Engineer: The target is a bacterial Rrf2 family transcriptional regulator: MAANSQFAMAIHILTMLAMADDANLKSDYIAASVNTNAVVIRRLLGQLSAAKLVISQTGAFGGTRLARCPREITLCEIYKAVSCGEVFALHGKAPSQDCPIGKNIEAVLCNLQKEIDRSVGEKLGQYHLQDLIEQIDEVQV

The starting nanobody, numbered sequentially along its chain, is: QVQLVESGGGLVQAEGSLRLSCLVSGDWSSRFYLGWYRQAPGKQREFVARIFMLGLIDYADSVRGRFTISKDNSKKTLYLQMGSLQPEDTAVYYCRLKRVRAYWGQGTQVTVSS

Co-folded model of the target and the binder:
């Protein structure tokens, strides 16, 4: 499974917004906490806004805030908002159709991929953003 | 266990200055932000200023330019420097430490006479 930090960064972003109450947080401030550049943060915020998880405003007093209660946001929603693909990718080029394995392997792997993706979604659907926020509080020293 | 103790309130004339302090006992480092709120008689508690963990500062429009929030990590103390005070700034001022839940001090009275 390829390392993909988009989901982790999205959770980090949403946690910061949840903890900020009614403040609008700017992408530069968020980027400082995540330790990445603001361009990456703005791209993720765009995806989260399209999923209606955040509300963004422009201008000198603009920024971003959480659109929905953390108790109502599932991790599955967050994953779907920022994940670009399946848990694993299939072949980049079509396999040889002159080989019984090459002819049929993508269909078999597609079914496996769908089952794994469903299981990931079901597991993530058992958790809400608020659950992770509380776990962060529990591990603070 | 976090406890907040405000001090520095009192009576001051209009256009005067006052500095509030909030001593944090217990876990200082687990906060998301520290802030000041105030409640005038008959009104709801309202936001004044807050300072986030990484230094972002947010002010209510009514105090921007007149009040300055700051902190001293070594003394575990939050400050509010209030300048150009007006009678409408009269309120009980509360310190707030925000983690997953918020902690509040008992408040300190600020009274601005004309």
């Amino acid at each position: 499974m390829a390392a993909n930090s988009q989901f982790a960064m999205a959770i980090h972003i949403l946690t910061m917004l949840a903890m900020a109450d009614d403040a609008n947080l700017k992408s530069d401030y968020i980027a400082a906490s995540v330790n990445t550049n603001a361009v990456v943060i703005r791209r993720l915020l765009g995806q989260l806004s399209a999923a209606k998880l955040v509300i963004s405003q422009t201008g000198a007093f603009g920024g971003t805030r959480l659109a929905r209660c953390p108790r109502e946001i599932t991790l599955c929603e967050i994953y779907k908002a920022v994940s670009c693909g399946e848990v694993f990718a299939l072949h980049g080029k079509a396999p040889s159709q002159d080989c019984p394995i090459g002819k049929n392997i993508e269909a078999v792997l597609c079914n496996l991929q769908k089952e794994i993706d469903r299981s990931v979604g079901e597991k993530l659907g058992q958790y809400h953003l608020q659950d992770l926020i509380e776990q962060i509080d529990e591990v603070q020293v | 266990q976090v406890q907040l103790v405000e001090s520095g309130g009192g009576l001051v004339q209009a256009e005067g200055s006052l500095r509030l302090s909030c001593l944090v006992s217990g876990d200082w480092s687990s906060r998301f932000y520290l802030g000041w709120y105030r409640q005038a008689p008959g009104k709801q508690r309202e936001f004044v200023a807050r300072i986030f963990m990484l230094g972002l500062i947010d002010y209510a429009d009514s105090v921007r330019g007149r009040f300055t929030i700051s902190k001293d990590n070594s003394k575990k103390t939050l400050y509010l420097q209030m300048g150009s005070l007006q009678p409408e700034d009269t309120a009980v001022y509360y310190c707030r430490l925000k983690r997953v839940r918020a902690y509040w001090g008992q408040g300190t009275q600020v009274t601005v006479s004309s």

Analyst: All structures and effects here are computer predictions, and none is measured in a lab.

Engineer: What happens with Tyr33Arg and Arg50His together? The binder's Tyr33, in CDR1, hydrogen-bonds to and rests against target Asp21. Its Arg50, in CDR2, forms a salt bridge with target Asp22 and touches Ala23.

Analyst: The pair is expected to hurt badly, so the starting sequence remains the working design. No reliable binding arrangement emerges. Both residues grip the same acidic target loop, and histidine, shorter and mostly neutral, is probably a poor substitute in a salt bridge. Either replacement could be responsible.

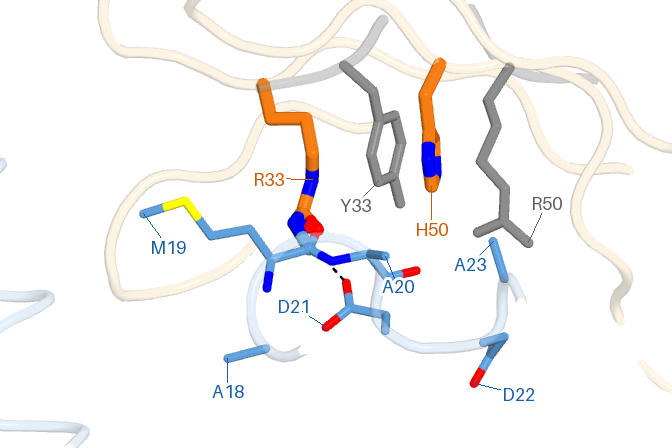
Tyr33Arg and Arg50His near target Asp21, Asp22 and Ala23, with old side chains gray, new ones orange and target residues blue. Each close-up shows one of several predicted models, with close polar atoms joined by dashes; some don't hold up in repeat predictions, and the text doesn't count them.

Engineer: What about Phe32Tyr in CDR1, where the phenylalanine lies against target Met19?

Analyst: It is predicted to stabilize the complex and joins the working design. Tyrosine keeps the Met19 contact, as aromatic rings suit methionine's greasy, polarizable side chain. The added hydroxyl may suit partly exposed surroundings, but no new contact explains the gain.

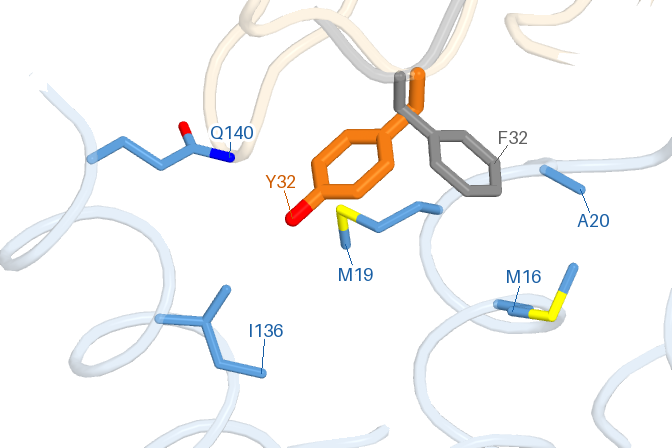
Phe32Tyr with target Met19, Ala20, Ile136 and Gln140.

Engineer: The binder's Arg96, in CDR3, has a salt bridge to target Asp21. How does Arg96His fare?

Analyst: Little change is expected, and Arg96 stays. Histidine makes no lasting contact with the target, so this bridge looks dispensable, perhaps because the binder's Tyr33 and Lys98 also engage Asp21.

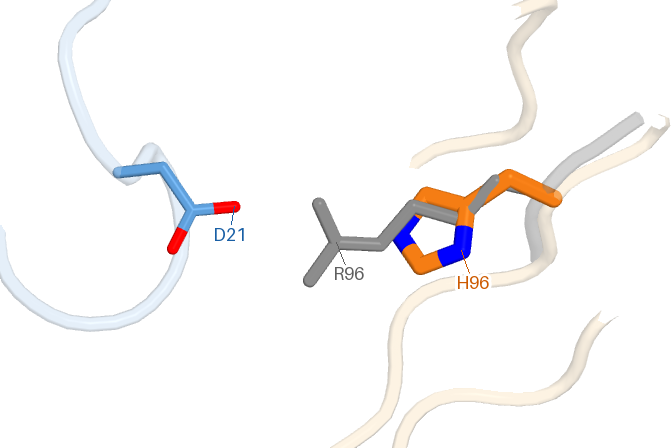
Arg96His beside target Asp21.

Engineer: And Arg99Lys, also in CDR3? That arginine pairs with target Asp137 and hydrogen-bonds to Gln140.

Analyst: Predicted stability is about the same, so the working design keeps arginine. Lysine only grazes target Met19, Asp137 and Gln140. Either the positive charge is enough, or these polar contacts contribute little.

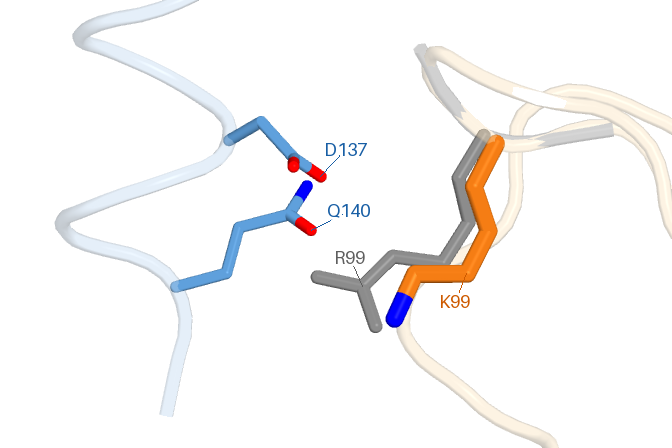
Arg99Lys with target Asp137 and Gln140.

Engineer: In CDR2, Gly55 just brushes target Tyr29. What does Gly55Tyr do?

Analyst: It is predicted to destabilize the complex severely and is dropped. The model finds no dependable placement for the binder. Glycine permits backbone angles that other residues resist, so it may shape the turn holding the binder's Phe52 and Leu54 against Tyr29.

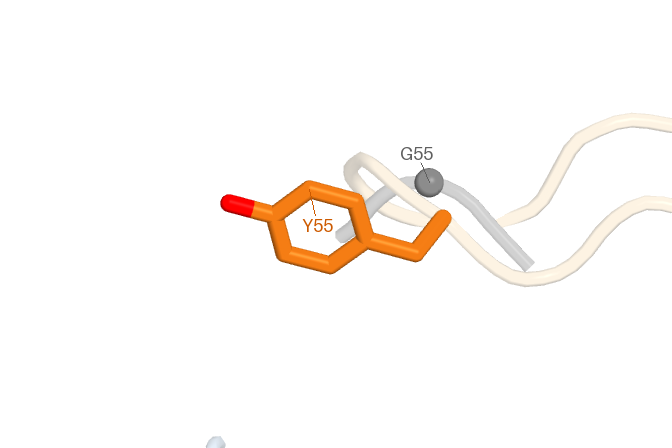
Gly55Tyr laid onto the earlier design's pose, with no target residue near enough to draw.

Engineer: Met53, in the same binder loop, also has only a glancing contact with target Tyr29. What about Met53Val?

Analyst: This one is expected to help, and Val53 enters the working design. Its contact with Tyr29 is just as faint, so the benefit may be indirect: a compact, branched side chain could steady the loop better than flexible methionine.

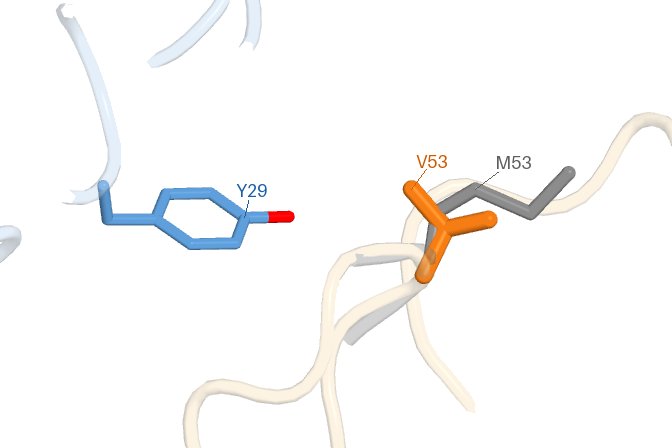
Met53Val near target Tyr29.

Engineer: Suppose Tyr32His comes with Lys98Arg. Both old residues lean on target Met19, and Lys98, in CDR3, also forms a salt bridge with Asp21.

Analyst: A large destabilization is predicted, and neither is kept. The binder has no trustworthy position on the target. Histidine offers Met19 a smaller, more polar ring, while arginine's broad tip may not fit where lysine does. The variant cannot separate those possibilities.

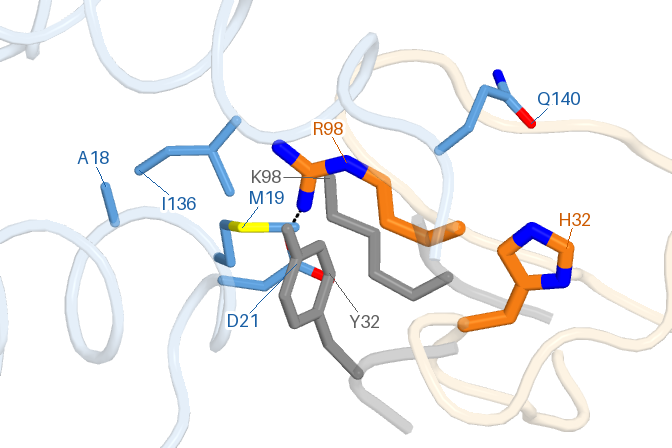
Tyr32His and Lys98Arg around target Met19, Asp21, Ile136 and Gln140.

Engineer: How about Tyr33Asn with Gly55Asn? That changes the ring hydrogen-bonded to target Asp21 and the glycine skimming target Tyr29.

Analyst: Together they are expected to hurt greatly, leaving the working design unchanged. No convincing complex appears. Asparagine can donate a hydrogen bond but lacks tyrosine's reach and broad surface, and the CDR2 turn may also suffer without glycine.

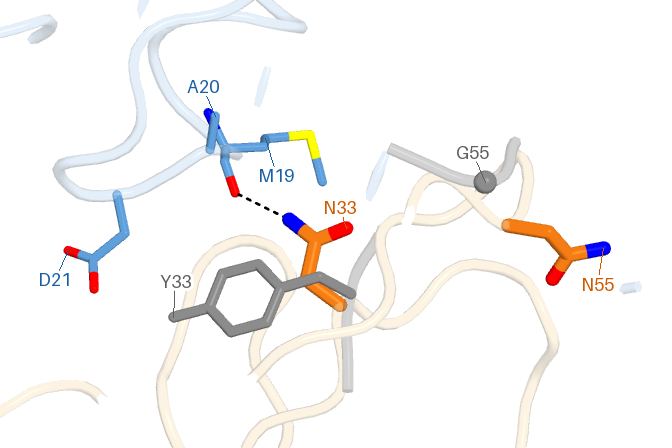
Tyr33Asn and Gly55Asn, with target Met19, Ala20 and Asp21.

Engineer: What if Tyr32Gln alone replaces the binder's ring against target Met19?

Analyst: That is predicted to destabilize the complex, so Tyr32 stays. Glutamine still lies against Met19, but the binder's Lys98 loses its own packing there. The ring may help organize both side chains around the methionine.

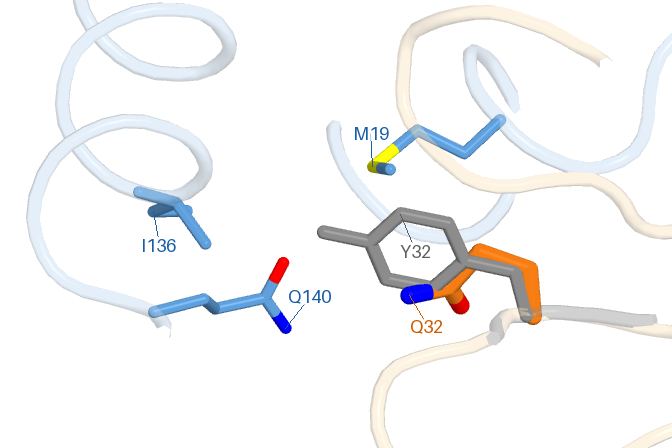
Tyr32Gln with target Met19, Ile136 and Gln140.

Engineer: Take Val53Ala with Gly55Trp, at two CDR2 positions that only skim target Tyr29.

Analyst: The combination is expected to hurt severely and is set aside. It yields no reliable docking. Tryptophan could disturb the turn, as suspected for tyrosine at 55, but alanine's share of the loss is unknown.

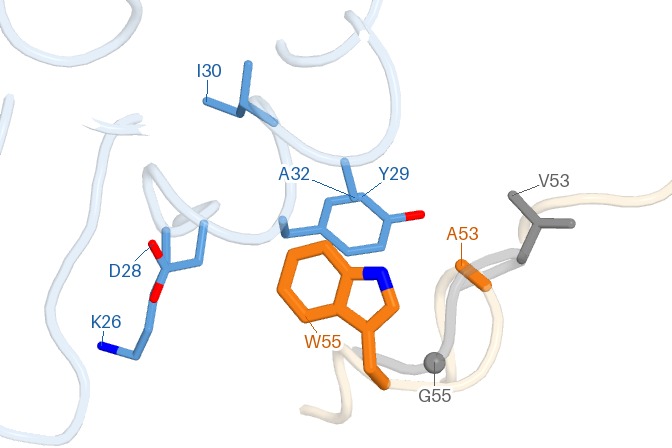
Val53Ala and Gly55Trp laid onto the earlier design's pose, near target Lys26, Tyr29 and Ala32.

Engineer: And Tyr32Phe with Tyr33Leu? These CDR1 tyrosines contact target Met19 and Asp21 respectively, the second through a hydrogen bond as well as packing.

Analyst: They are expected to hurt, so both tyrosines remain. Phe32 spreads over target Met16, Met19 and Ala20, while Leu33 only grazes Met19, Ala20 and Asp21, with no hydrogen bond. Losing that bond plausibly costs something, but the variant also reverses the earlier gain at 32. The wider hydrophobic contact evidently does not compensate.

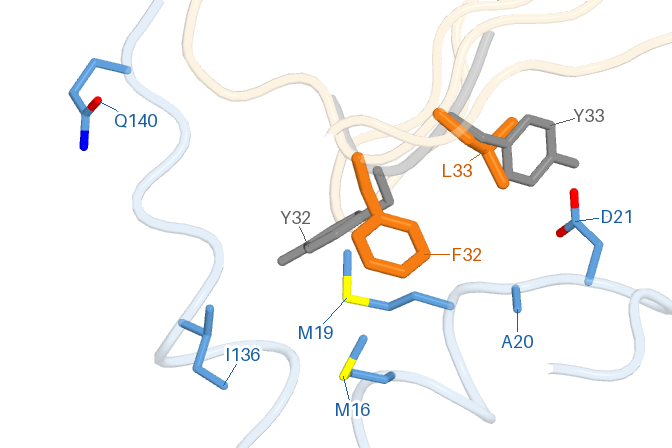
Tyr32Phe and Tyr33Leu with target Met16, Met19, Ala20 and Asp21.

Engineer: What does Lys98Ser do by itself, given the lysine's packing against target Met19 and salt bridge to Asp21?

Analyst: It is predicted to destabilize the complex sharply, and Lys98 is retained. Serine hardly reaches Asp21 and leaves Met19 altogether. The binder's Ser30 gains packing against target Gln140, without rescuing the variant. Lysine seems to do two jobs, its carbon chain covering methionine while its charged tip meets aspartate.

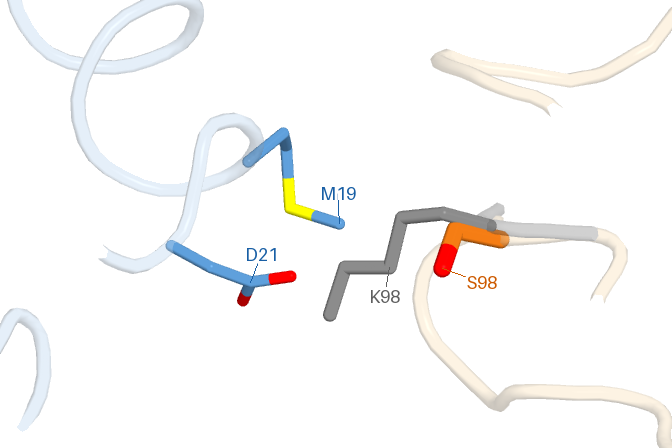
Lys98Ser beside target Met19 and Asp21.

Engineer: How does Val53Phe fare, where the binder's valine scarcely meets target Tyr29?

Analyst: The ring is expected to hurt, so valine stays. Phenylalanine makes no more contact with Tyr29, and the interface gives no direct explanation. Since valine outranks both methionine and phenylalanine, the loop may prefer something compact here.

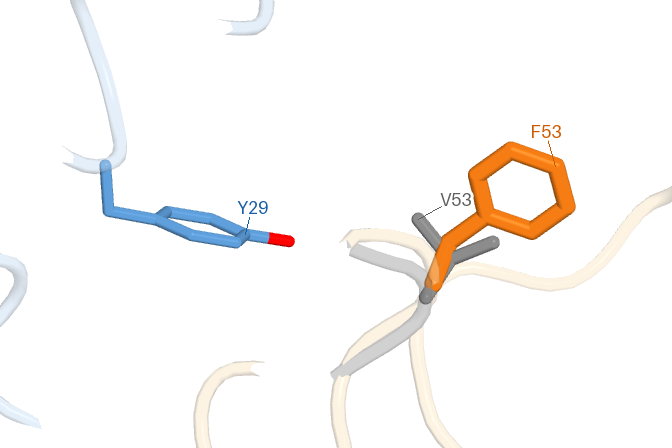
Val53Phe near target Tyr29.

Engineer: What about Arg96Asn, at the CDR3 arginine salt-bridged to target Asp21?

Analyst: The predicted effect is roughly neutral, and it is not adopted. Asparagine has no persistent target contact, and the binder's Tyr33 loses its packing against Asp21. As with histidine, the complex appears to manage without this bridge.

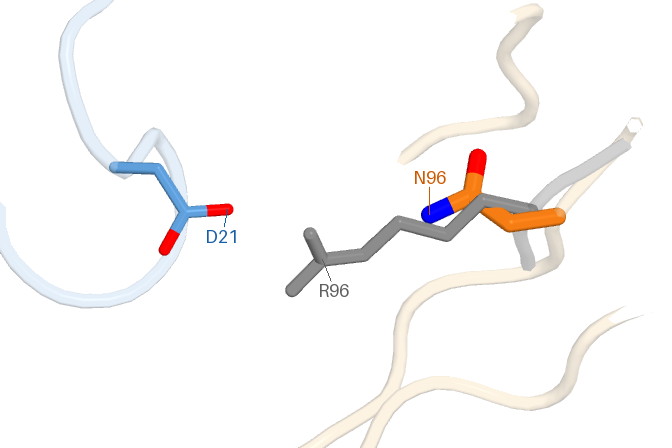
Arg96Asn beside target Asp21.

Engineer: Asp58, in CDR2, is only in light contact with target Ala23. What happens with Asp58Arg?

Analyst: A major destabilization is predicted, so Asp58 stays. The model cannot place the binder with confidence. So faint a contact does not explain that. A longer, oppositely charged side chain might crowd the interface or repel the binder's own Arg50.

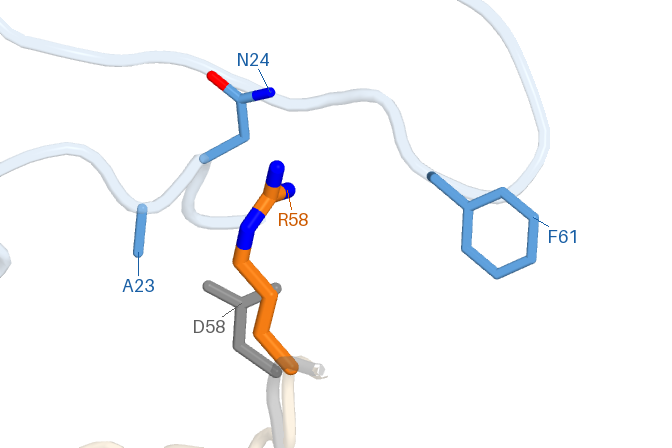
Asp58Arg laid onto the earlier design's pose, near target Ala23, Asn24 and Phe61.

Engineer: Consider Tyr33Phe with Arg50Pro. The binder's tyrosine hydrogen-bonds to target Asp21, and its arginine pairs with Asp22 while touching Ala23.

Analyst: This variant is expected to hurt badly and is discarded. No credible bound arrangement results. Phenylalanine lacks the hydroxyl, while proline removes the charge and may distort the binder's strand, so the loss cannot be assigned to one of them.

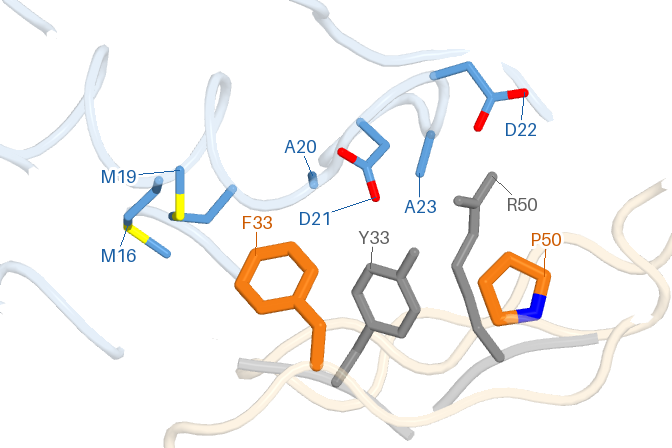
Tyr33Phe and Arg50Pro laid onto the earlier design's pose, near target Asp21, Asp22 and Ala23.

Engineer: And Tyr33His alone, at the ring that sits against target Asp21 and hydrogen-bonds to it?

Analyst: Even alone, it is predicted to destabilize the complex greatly, so Tyr33 remains. The binder's placement becomes uncertain. Histidine is aromatic and can donate a hydrogen bond, but probably lacks the reach. The milder loss in the Leu33 variant suggests that hydrophobic bulk may matter too, though that variant carries another replacement.

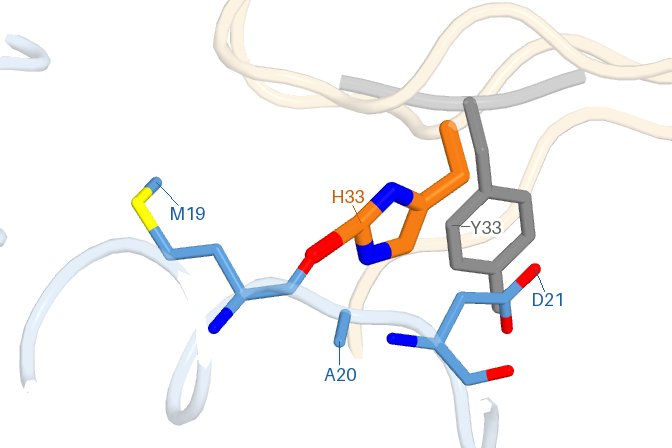
Tyr33His with target Met19, Ala20 and Asp21.

Engineer: What about Ser30Asn with Leu56Met? In the working design, CDR1's Ser30 only brushes target Gln140 and Val141, while CDR2's Leu56 rests on target Leu25 and Tyr29.

Analyst: The pair is expected to help, and both join the working design. Asn30 hydrogen-bonds to Gln140 and packs against it, while Met56 keeps both of leucine's contacts. The longer amide may reach Gln140 more readily, and flexible methionine may settle better on its hydrophobic patch. Neither is tested alone, so the credit belongs to the pair.

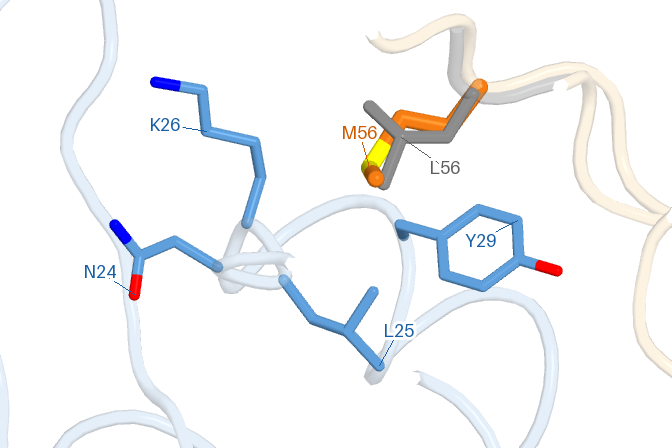
Leu56Met with target Asn24, Leu25, Lys26 and Tyr29.

Engineer: Which design comes out best overall?

Analyst: The one carrying Ser30Asn, Phe32Tyr, Met53Val and Leu56Met. It is predicted to form a much more stable complex than the starting nanobody, with a confidently modelled interface.

Its sequence is: QVQLVESGGGLVQAEGSLRLSCLVSGDWSNRYYLGWYRQAPGKQREFVARIFVLGMIDYADSVRGRFTISKDNSKKTLYLQMGSLQPEDTAVYYCRLKRVRAYWGQGTQVTVSS

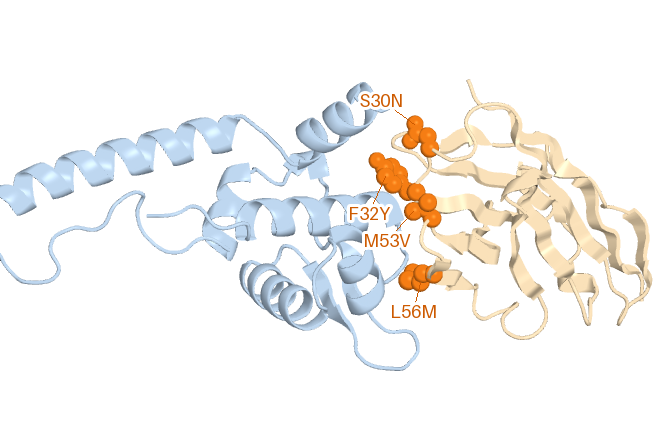
The whole final complex, with the target pale blue, the binder pale orange and side chains that differ from the start as orange spheres.

Engineer: What does this target want from a binder?

Analyst: The predictions favor a close fit around target Met19 and the acidic loop after it. That means an aromatic ring at binder position 32, with tyrosine the best tried, and Tyr33 to hydrogen-bond with Asp21. It also means Lys98, long and positive, spanning Met19 and Asp21. The binder's Arg50 pairs with target Asp22, though its importance is never isolated.

Around target Tyr29, the modelled interface uses hydrophobic side chains at binder positions 52, 54 and 56, and favors compact valine at 53 and glycine at 55. Elsewhere, the binder's Asn30 offers an amide to target Gln140, its Val100 meets target Ile133 and Asp137, and its framework Arg64 rests on target Phe61. The binder's Arg96 and Arg99 tolerate the replacements tried, so a salt bridge is not automatically important.

The predictions argue against replacing the binder's Tyr33, trading its ring at 32 for glutamine, shortening Lys98 to serine, putting bulky rings at 53 or 55, or turning Asp58 into arginine. Those positions in CDR2 hardly touch the target, yet they appear to matter a good deal to the fit.